# Fitting a minibinder to a cupin domain

How does a small protein settle onto a surface where acidic and basic side chains lie among aromatic and oily ones? A charge that suits one neighbor may repel the next, and any polar group that gives up water needs a new partner. This is the problem posed by our target, an (S)-ureidoglycine aminohydrolase cupin domain-containing protein. All structures and effects on binding described here come from computation, and none has been measured.

Target sequence: MGHSSEQPVKTRFAPGFCVGSRHNSAMNTHAPRLIKLTAQPTGTPDTDHPKPDRLVHGNPLRETWNRVDAALPAGRVYCGVWRCEPGRWRIAMGETERELFTVLLGRCRVHDALGGFEEVGPGEGLYIPPGFAGEFEVLEALTKTYMIAE

The starting minibinder, 93 residues long: DLPEFTPEDLRRLLREYGREGREYLRRVAEAIDDLAGSERHDAGRQALLREDDDEVSDEEFVERFHHFWRVRAPRFAGGFDSDEEADRYLASL

Computed backbone of the complex, before any changes:
């Protein structure tokens, strides 16, 4: 159940009387760190599946180890490692969203709306431009690094 | 016209409603994803939807959501016949 009488327009947010303080992270680091991306990432990934109404076939488990989520002057950048079981589903990039990925293990195809595709295997990468719409197909269980900016 | 969800609007929402405010914004993000059609993994959306990530400050959450909203709102609005319908849908979440 959502907020009753929610008013998403900027002038219609409900007023409140809550304490104005927010709890910041216990540590704000100042020193930047290098982050290595590997085919065998550690830690618990975020997991999901393609939305059912977008599936072409399969129902692949997708695992994401997002290592970077950082502000840019006009956008954000995300970097990490992604793993996916075989399957195929429709994708649509946002109008300002782009991705560069590099395959470490497995094999995939990215299909365009005109019946073409690019197939990508280990050691190869692919740039997916803003506004691209098509289908992502995993032929062999895929592990890729990615950088997404939007 | 679509809701602005300015950073100040979001900060106020989180001040006034705390965790329930974050939960509402997560429902909004999920609804936008359902209607707006991004279909790859979406690291930004996934970060917003993680329920047990208590290390994210309210300030960082606001920045992540505001960015997500800005880049998805045009496509989201295009899924409705009018901005009023979009606003009513968001209010129902």
């Amino acid at each position: 159940m959502g907020h009753s009488s929610e008013q998403p327009v900027k002038t219609r947010f409900a007023p409140g009387f809550c304490v104005g303080s927010r709890h910041n992270s216990a540590m704000n680091t100042h020193a930047p760190r290098l982050i290595k991306l590997t085919a065998q990432p550690t830690g618990t990934p975020d997991t999901d599946h393609p939305k059912p109404d977008r599936l072409v076939h399969g129902n692949p488990l997708r695992e994401t180890w997002n290592r970077v989520d950082a502000a840019l002057p006009a956008g954000r950048v995300y970097c990490g490692v992604w793993r996916c079981e075989p399957g195929r589903w429709r994708i649509a990039m946002g109008e300002t969203e782009r991705e560069l990925f590099t395959v470490l293990l497995g094999r995939c195809r990215v299909h365009d709306a005109l019946g073409g595709f690019e197939e990508v295997g280990p050691g190869e990468g692919l740039y997916i431009p803003p506004g691209f719409a098509g289908e992502f197909e995993v032929l062999e269980a895929l592990t890729k690094t990615y950088m997404i900016a939007e | 016209d679509l809701p602005e969800f300015t950073p100040e609007d979001l900060r106020r929402l989180l001040r006034e409603y705390g965790r329930e405010g974050r939960e509402y914004l997560r429902r909004v993000a999920e609804a936008i994803d359902d209607l707006a059609g991004s279909e790859r993994h979406d690291a930004g959306r996934q970060a917003l939807l993680r329920e047990d990530d208590d290390e994210v400050s309210d300030e960082e959450f606001v920045e992540r959501f505001h960015h997500f909203w800005r880049v998805r709102a045009p496509r989201f609005a295009g899924g409705f016949d009018s901005d009023e319908e979009a606003d009513r849908y968001l209010a129902s979440l």

Each design is made from, and compared with, the best one so far, called the current lead. Substitutions always refer to the binder, and target residues are identified as such.

## Helix 4 and the central loop

What does H67R do in helix 4? It is predicted to diminish binding. The original histidine rests against the target's G75, R76 and E150 and hydrogen bonds to the backbone of that glutamate. With arginine, the complex cannot be modelled reliably, so the new contacts are unknown. A long, positive side chain may sit poorly beside target R76, even with an acid nearby.

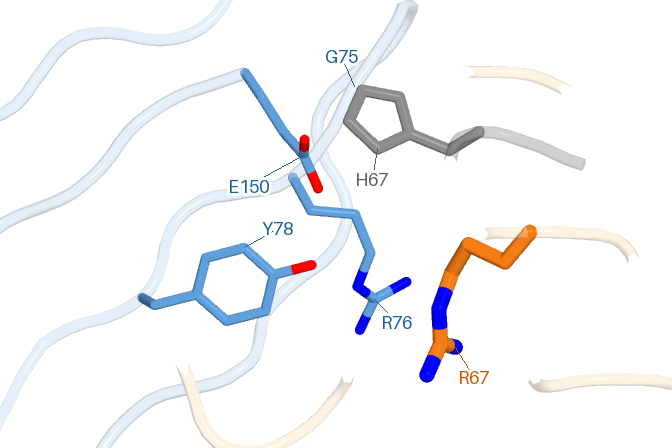
H67R near target G75, R76, Y78 and E150, with the old side chain in gray, the new one in orange and target residues in blue. Throughout, dashed lines are the polar contacts of just the one model drawn; the discussion ignores those that don't recur across predictions.

How does the binder respond to R12V in helix 1 with R40W in the central loop, between helices 2 and 3? Predicted binding stays about the same. Position 12 makes no steady contact in either form. R40 lies against target I91, M93 and I128 and forms a salt bridge with E99, though close to the positive K144. Tryptophan hydrogen bonds to target E99 and adds the aromatic neighbors W82, W89 and F136. However, the binder shifts, and its E39 loses backbone hydrogen bonds to target R62 and W89. Gains and losses may cancel, and the starting design remains the lead.

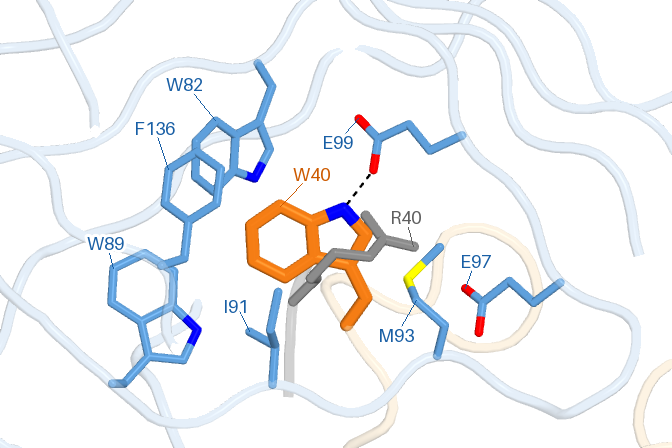
R40W among target W82, W89, I91, M93, E99 and F136.

What happens when E39D in the loop accompanies H67R? The modelled interaction gets weaker. In the lead, E39 forms a salt bridge with target R54, and its backbone bonds to R62 and W89. The variant yields no trustworthy arrangement for comparison. Since H67R alone has the same effect, this design says little about aspartate at 39.

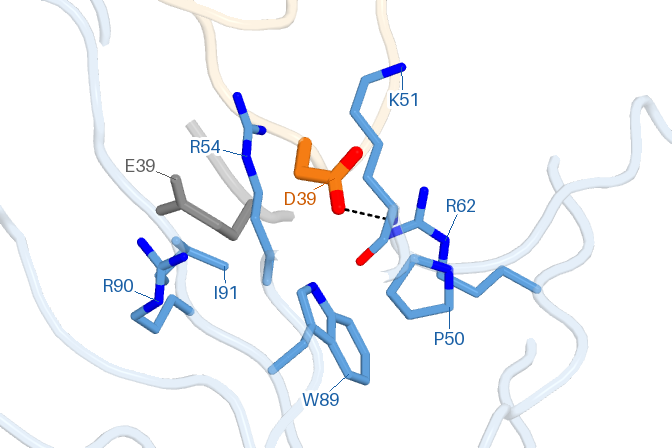
E39D near target K51, R54, R62 and W89.

And E39W together with D87S in helix 5? This pair brings a predicted gain and becomes the current lead. Tryptophan gives up the glutamate's salt bridge and backbone bonds and leans on target I91 instead. D87 only grazes target P8, and serine has no lasting contact. As the binder repositions, its R75 gains a hydrogen bond to the backbone of target A92, while its Q46 loses one to target D48. Nonpolar contact and the new placement may both help, but neither substitution can be credited separately.

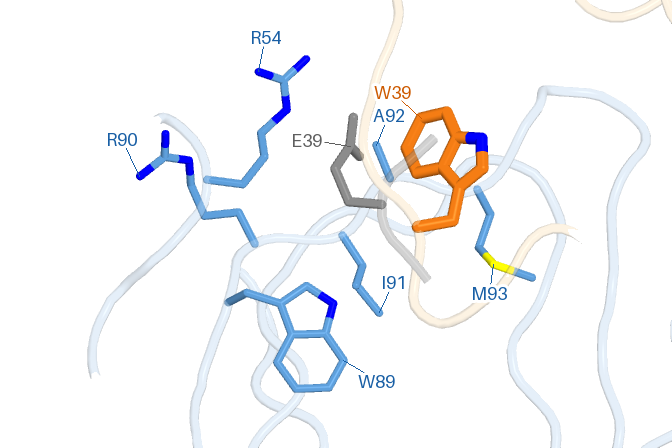
E39W beside target R54, W89, I91 and A92.

With S87 in place, what follows from W39D? The modelled interaction gets stronger, and D39 is carried forward. Where tryptophan touches target I91, aspartate nestles among P50, K51, R54 and W89. It forms a salt bridge with target R62, bonds to the backbone of K51, and restores the loop's backbone bonds to R62 and W89. Binder S38 also gains a backbone-to-backbone bond with target A92. A short acid appears to suit this basic corner while letting the main chain lie close.

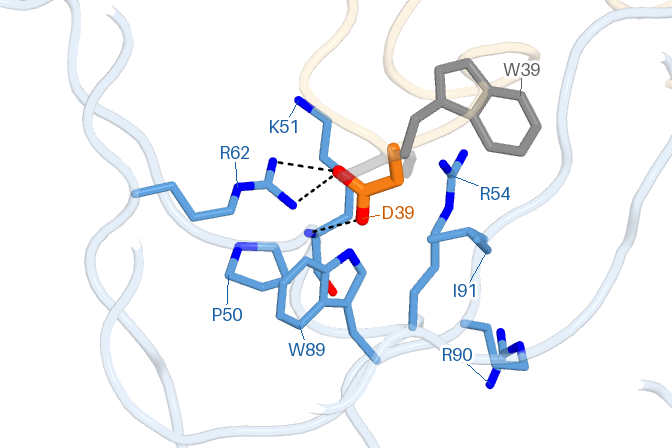
W39D amid target P50, K51, R54, R62 and W89.

## Helix 4 and the loop beside the acidic patch

What is the effect of V71A in helix 4? It gives a predicted loss, so valine stays for now. V71 presses against target E150, whereas the smaller alanine only brushes T96 and E150. The binder moves, and its Q46 loses a hydrogen bond to target T64. In this setting, trimming the side chain seems to remove support without replacing it.

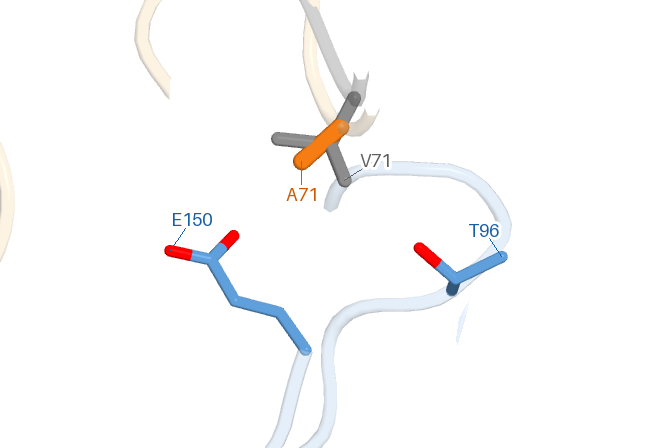
V71A next to target T96 and E150.

How do the neighboring loop substitutions S38D and D39E fare? Together they are predicted to diminish binding. S38 bonds to the backbone of target A92, touches M93 and hydrogen bonds to E97. Aspartate loses these contacts and puts a negative charge near that same glutamate. At 39, the longer acid keeps the backbone bonds but trades its salt bridge with target R62 for one with R54. Binder R72 and R75 also lose their links to target E97 and A92, respectively. Charge repulsion at 38 is a plausible cause, though the two substitutions are not separated.

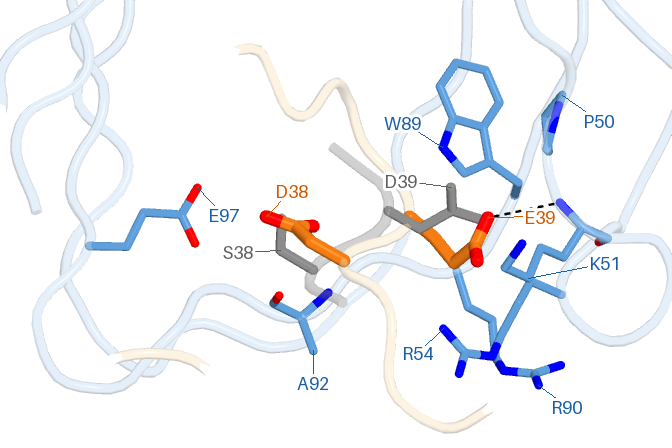
S38D and D39E with target K51, R54, W89, A92 and E97.

What if E63D, V71A and P74T are made together in helix 4? The combination is predicted to boost binding, and all three pass into the current lead. D63 keeps the salt bridge that E63 makes with target R76. A71 gives up valine's contact with target E150 but forms a backbone-to-backbone bond with E95. T74 touches and hydrogen bonds to target E95, where proline has no steady contact. In the shifted complex, binder H67 also bonds to the backbone of target G75.

Because V71A alone is a predicted loss, its companions evidently matter. Replacing proline restores a backbone NH and adds a hydroxyl, which may let the helix settle against the target's loop with a small residue at 71.

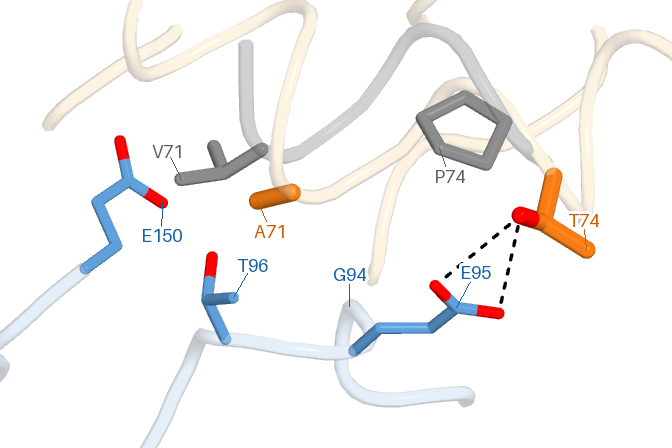
V71A and P74T alongside target G94, E95, T96 and E150.

## The periphery and the aromatic pocket

Does S87Q in helix 5 make a difference? The modelled interaction gets weaker, and serine is retained. Neither side chain holds a steady contact with the target. The binder shifts, but the contacts do not explain the result.

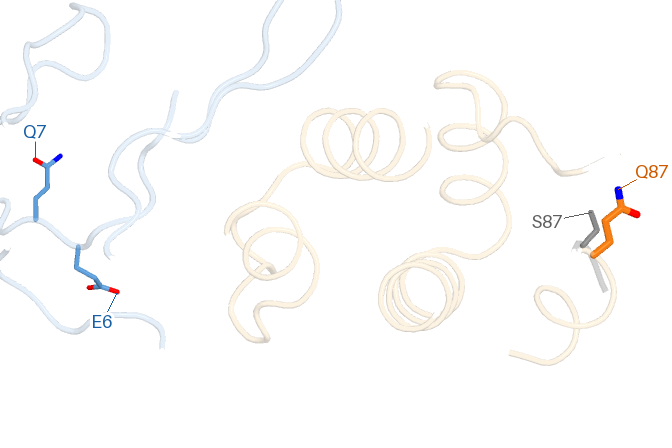
S87Q with target E6 and Q7.

What comes of R40W when combined with R11H and L14V in helix 1? The result is a predicted loss. Positions 11 and 14 have no regular target partners before or after. Tryptophan again replaces the salt bridge to target E99 with a hydrogen bond and spreads across the pocket, adding W82, W89, I128 and K144 as neighbors. Binder H41 gains a bond to target E99 too. Broader contact therefore does not guarantee a better design. The lost charge pair could be costly, or the helix 1 substitutions could disturb the binder's fold.

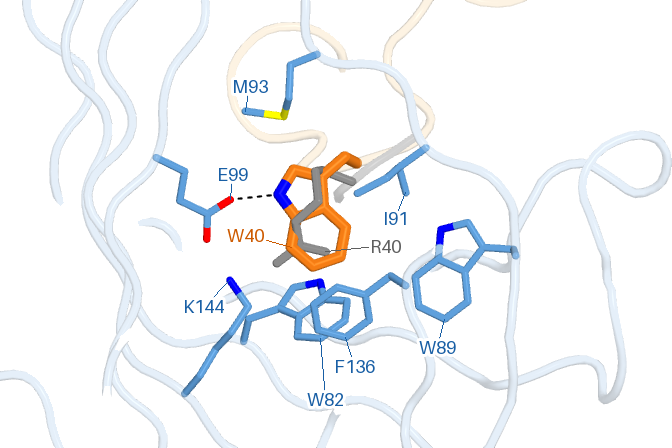
R40W surrounded by target W82, W89, I91, M93, E99, F136 and K144.

Where do Y24P and R27H in helix 2, plus R70D in helix 4, leave the binder? They cause a large predicted loss. In the lead, Y24 and R27 make no steady target contact, and R70 just skims target A74 and T96. The variant cannot be placed with confidence. Proline within a helix may disrupt the fold, and aspartate at 70 adds negative charge near an acidic part of the target, but the blame cannot be assigned.

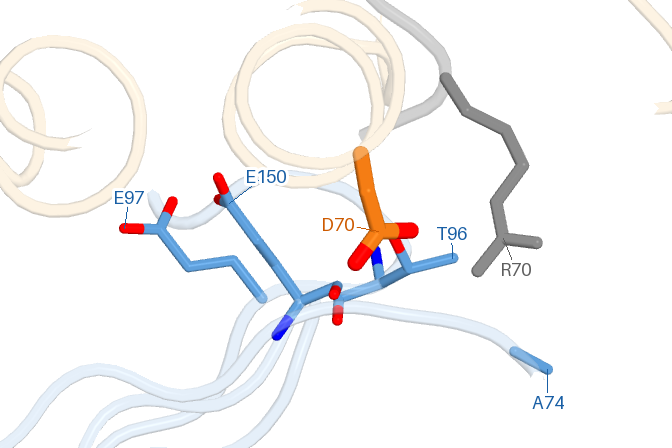
R70D, laid onto the current lead's pose, near target A74, T96, E97 and E150.

What about E4R, near the binder's N terminus? It is predicted to boost binding and joins the current lead. The binder's placement changes, yet neither residue makes steady contact with the target. Reversing the charge might improve long-range attraction to the target's acids, although the contacts offer no explanation.

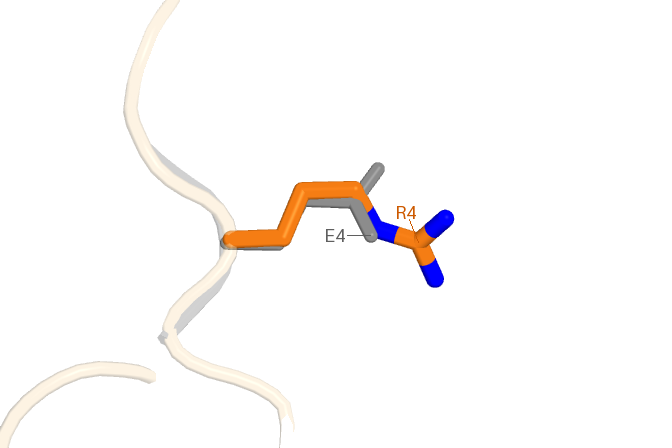
E4R, with no target residue close enough to be drawn.

## Along helices 3 and 4

How does the lead take R50M, just after helix 3, with F68L and R75I in helix 4? The modelled interaction gets much weaker, and no dependable complex emerges. In the lead, R50 forms a salt bridge with target D46, F68 lightly touches E150, and R75 hydrogen bonds to the backbone of A92 and M93. Methionine and isoleucine cannot supply those polar side-chain interactions, and leucine may alter the binder's internal packing. Any of these could contribute.

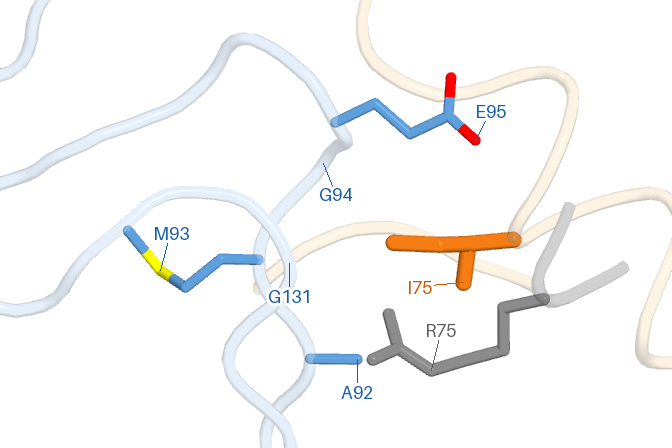
R75I near target A92, M93, G94, E95 and G131.

What does A47H do in helix 3? It is predicted to diminish binding. Alanine has only glancing contact with target D69 and Y78, while histidine lies against D69 and hydrogen bonds to it. Binder D34 also regains a backbone bond to target R54. These additions do not account for the outcome, though the cost of stripping water from polar groups may outweigh them.

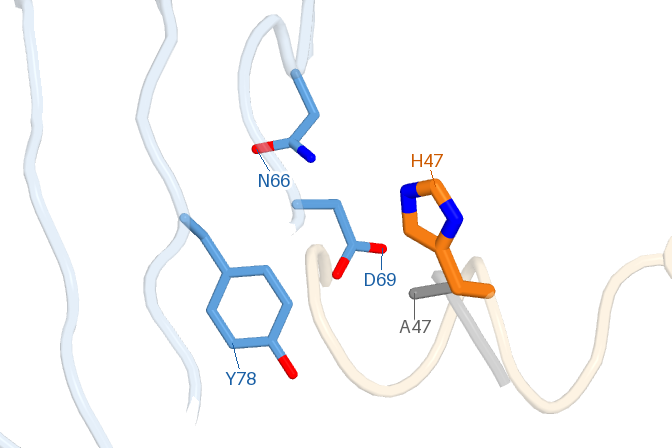
A47H beside target N66, D69 and Y78.

What results from E55K, in the loop before helix 4, paired with A71V? The pair gives a large predicted loss. Position 55 has no steady target contact either way. Valine recovers its contact with target E150 but loses alanine's backbone bond to E95. Elsewhere, the salt bridges from binder D33 to target K51 and from binder R45 to target D48 disappear. Valine, favored while proline occupies 74, may be too bulky for the present arrangement, although E55K could share responsibility.

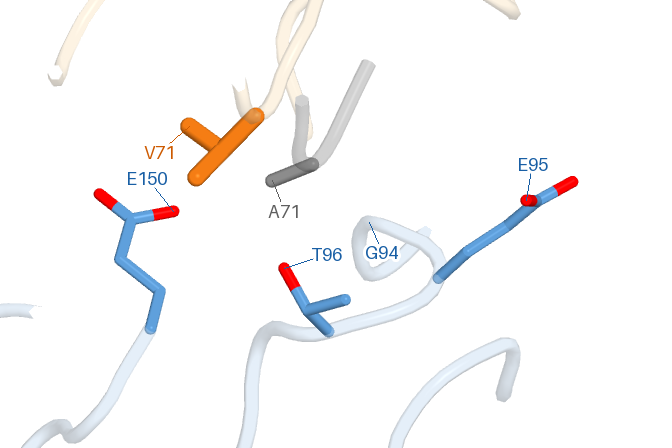
A71V close to target G94, E95, T96 and E150.

How does T74N in helix 4 compare with the lead? The modelled interaction gets weaker. Both threonine and asparagine touch target E95 and hydrogen bond to it. Farther away, binder Q46 loses contact with target D46, while binder D34 gains a backbone bond to target R54. Threonine's compact, branched shape may fit better, but the contacts alone do not settle the matter.

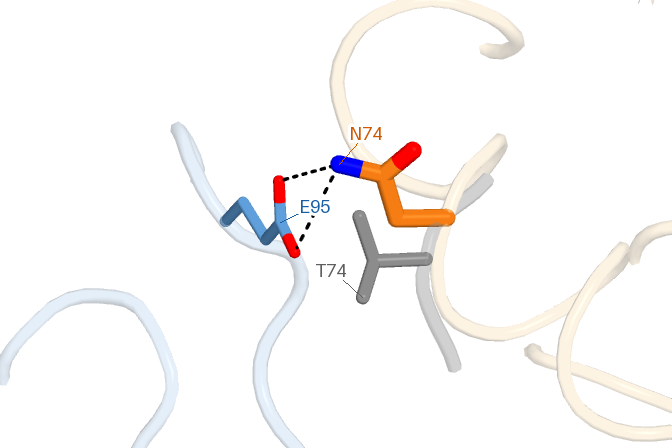
T74N next to target E95.

## What this target wants

The best design overall carries E4R, E39D, E63D, V71A, P74T and D87S. It is predicted to bind far better than the starting design, and its interface is modelled with confidence.

Its sequence: DLPRFTPEDLRRLLREYGREGREYLRRVAEAIDDLAGSDRHDAGRQALLREDDDEVSDEEFVDRFHHFWRARATRFAGGFDSDEEASRYLASL

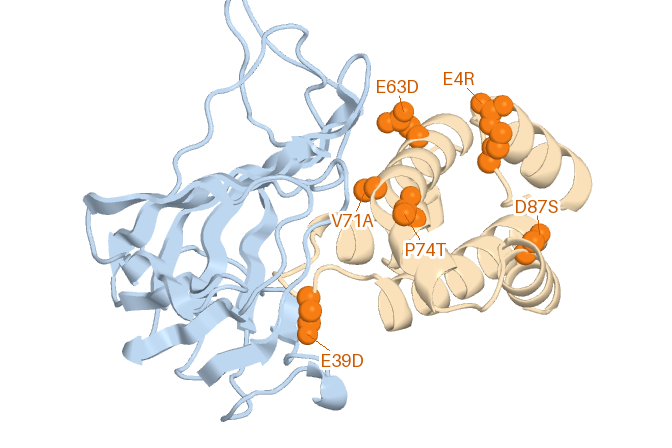
The whole final complex, with the target in pale blue, the binder in pale orange and side chains that differ from the start as orange spheres.

In the central loop, the predictions favor a short acid at binder position 39, facing target K51 and R62, and a small, neutral serine at 38, beside target A92 and E97. Binder R40 combines nonpolar contact with a salt bridge to target E99, and neither design with tryptophan there improves predicted binding. Binder H41 lies against target W82 and Y146.

Along helix 4, the predictions favor histidine over arginine at 67, and alanine at 71 when accompanied by D63 and T74. Both A71 and T74 engage target E95, while binder R75 bonds to the neighboring target backbone. Complementary charges complete the modelled interface, though their individual worth is untested: binder R45, R50, R64 and R72 meet target acids, and binder D33, E60 and D63 meet target bases.

The predictions argue against histidine at 47 and asparagine at 74. Less directly, they discourage an acid at 38, proline within helix 2, and nonpolar replacements for R50 and R75. They also favor arginine over glutamate at 4 and serine over glutamine at 87, so even positions without steady target contact deserve attention.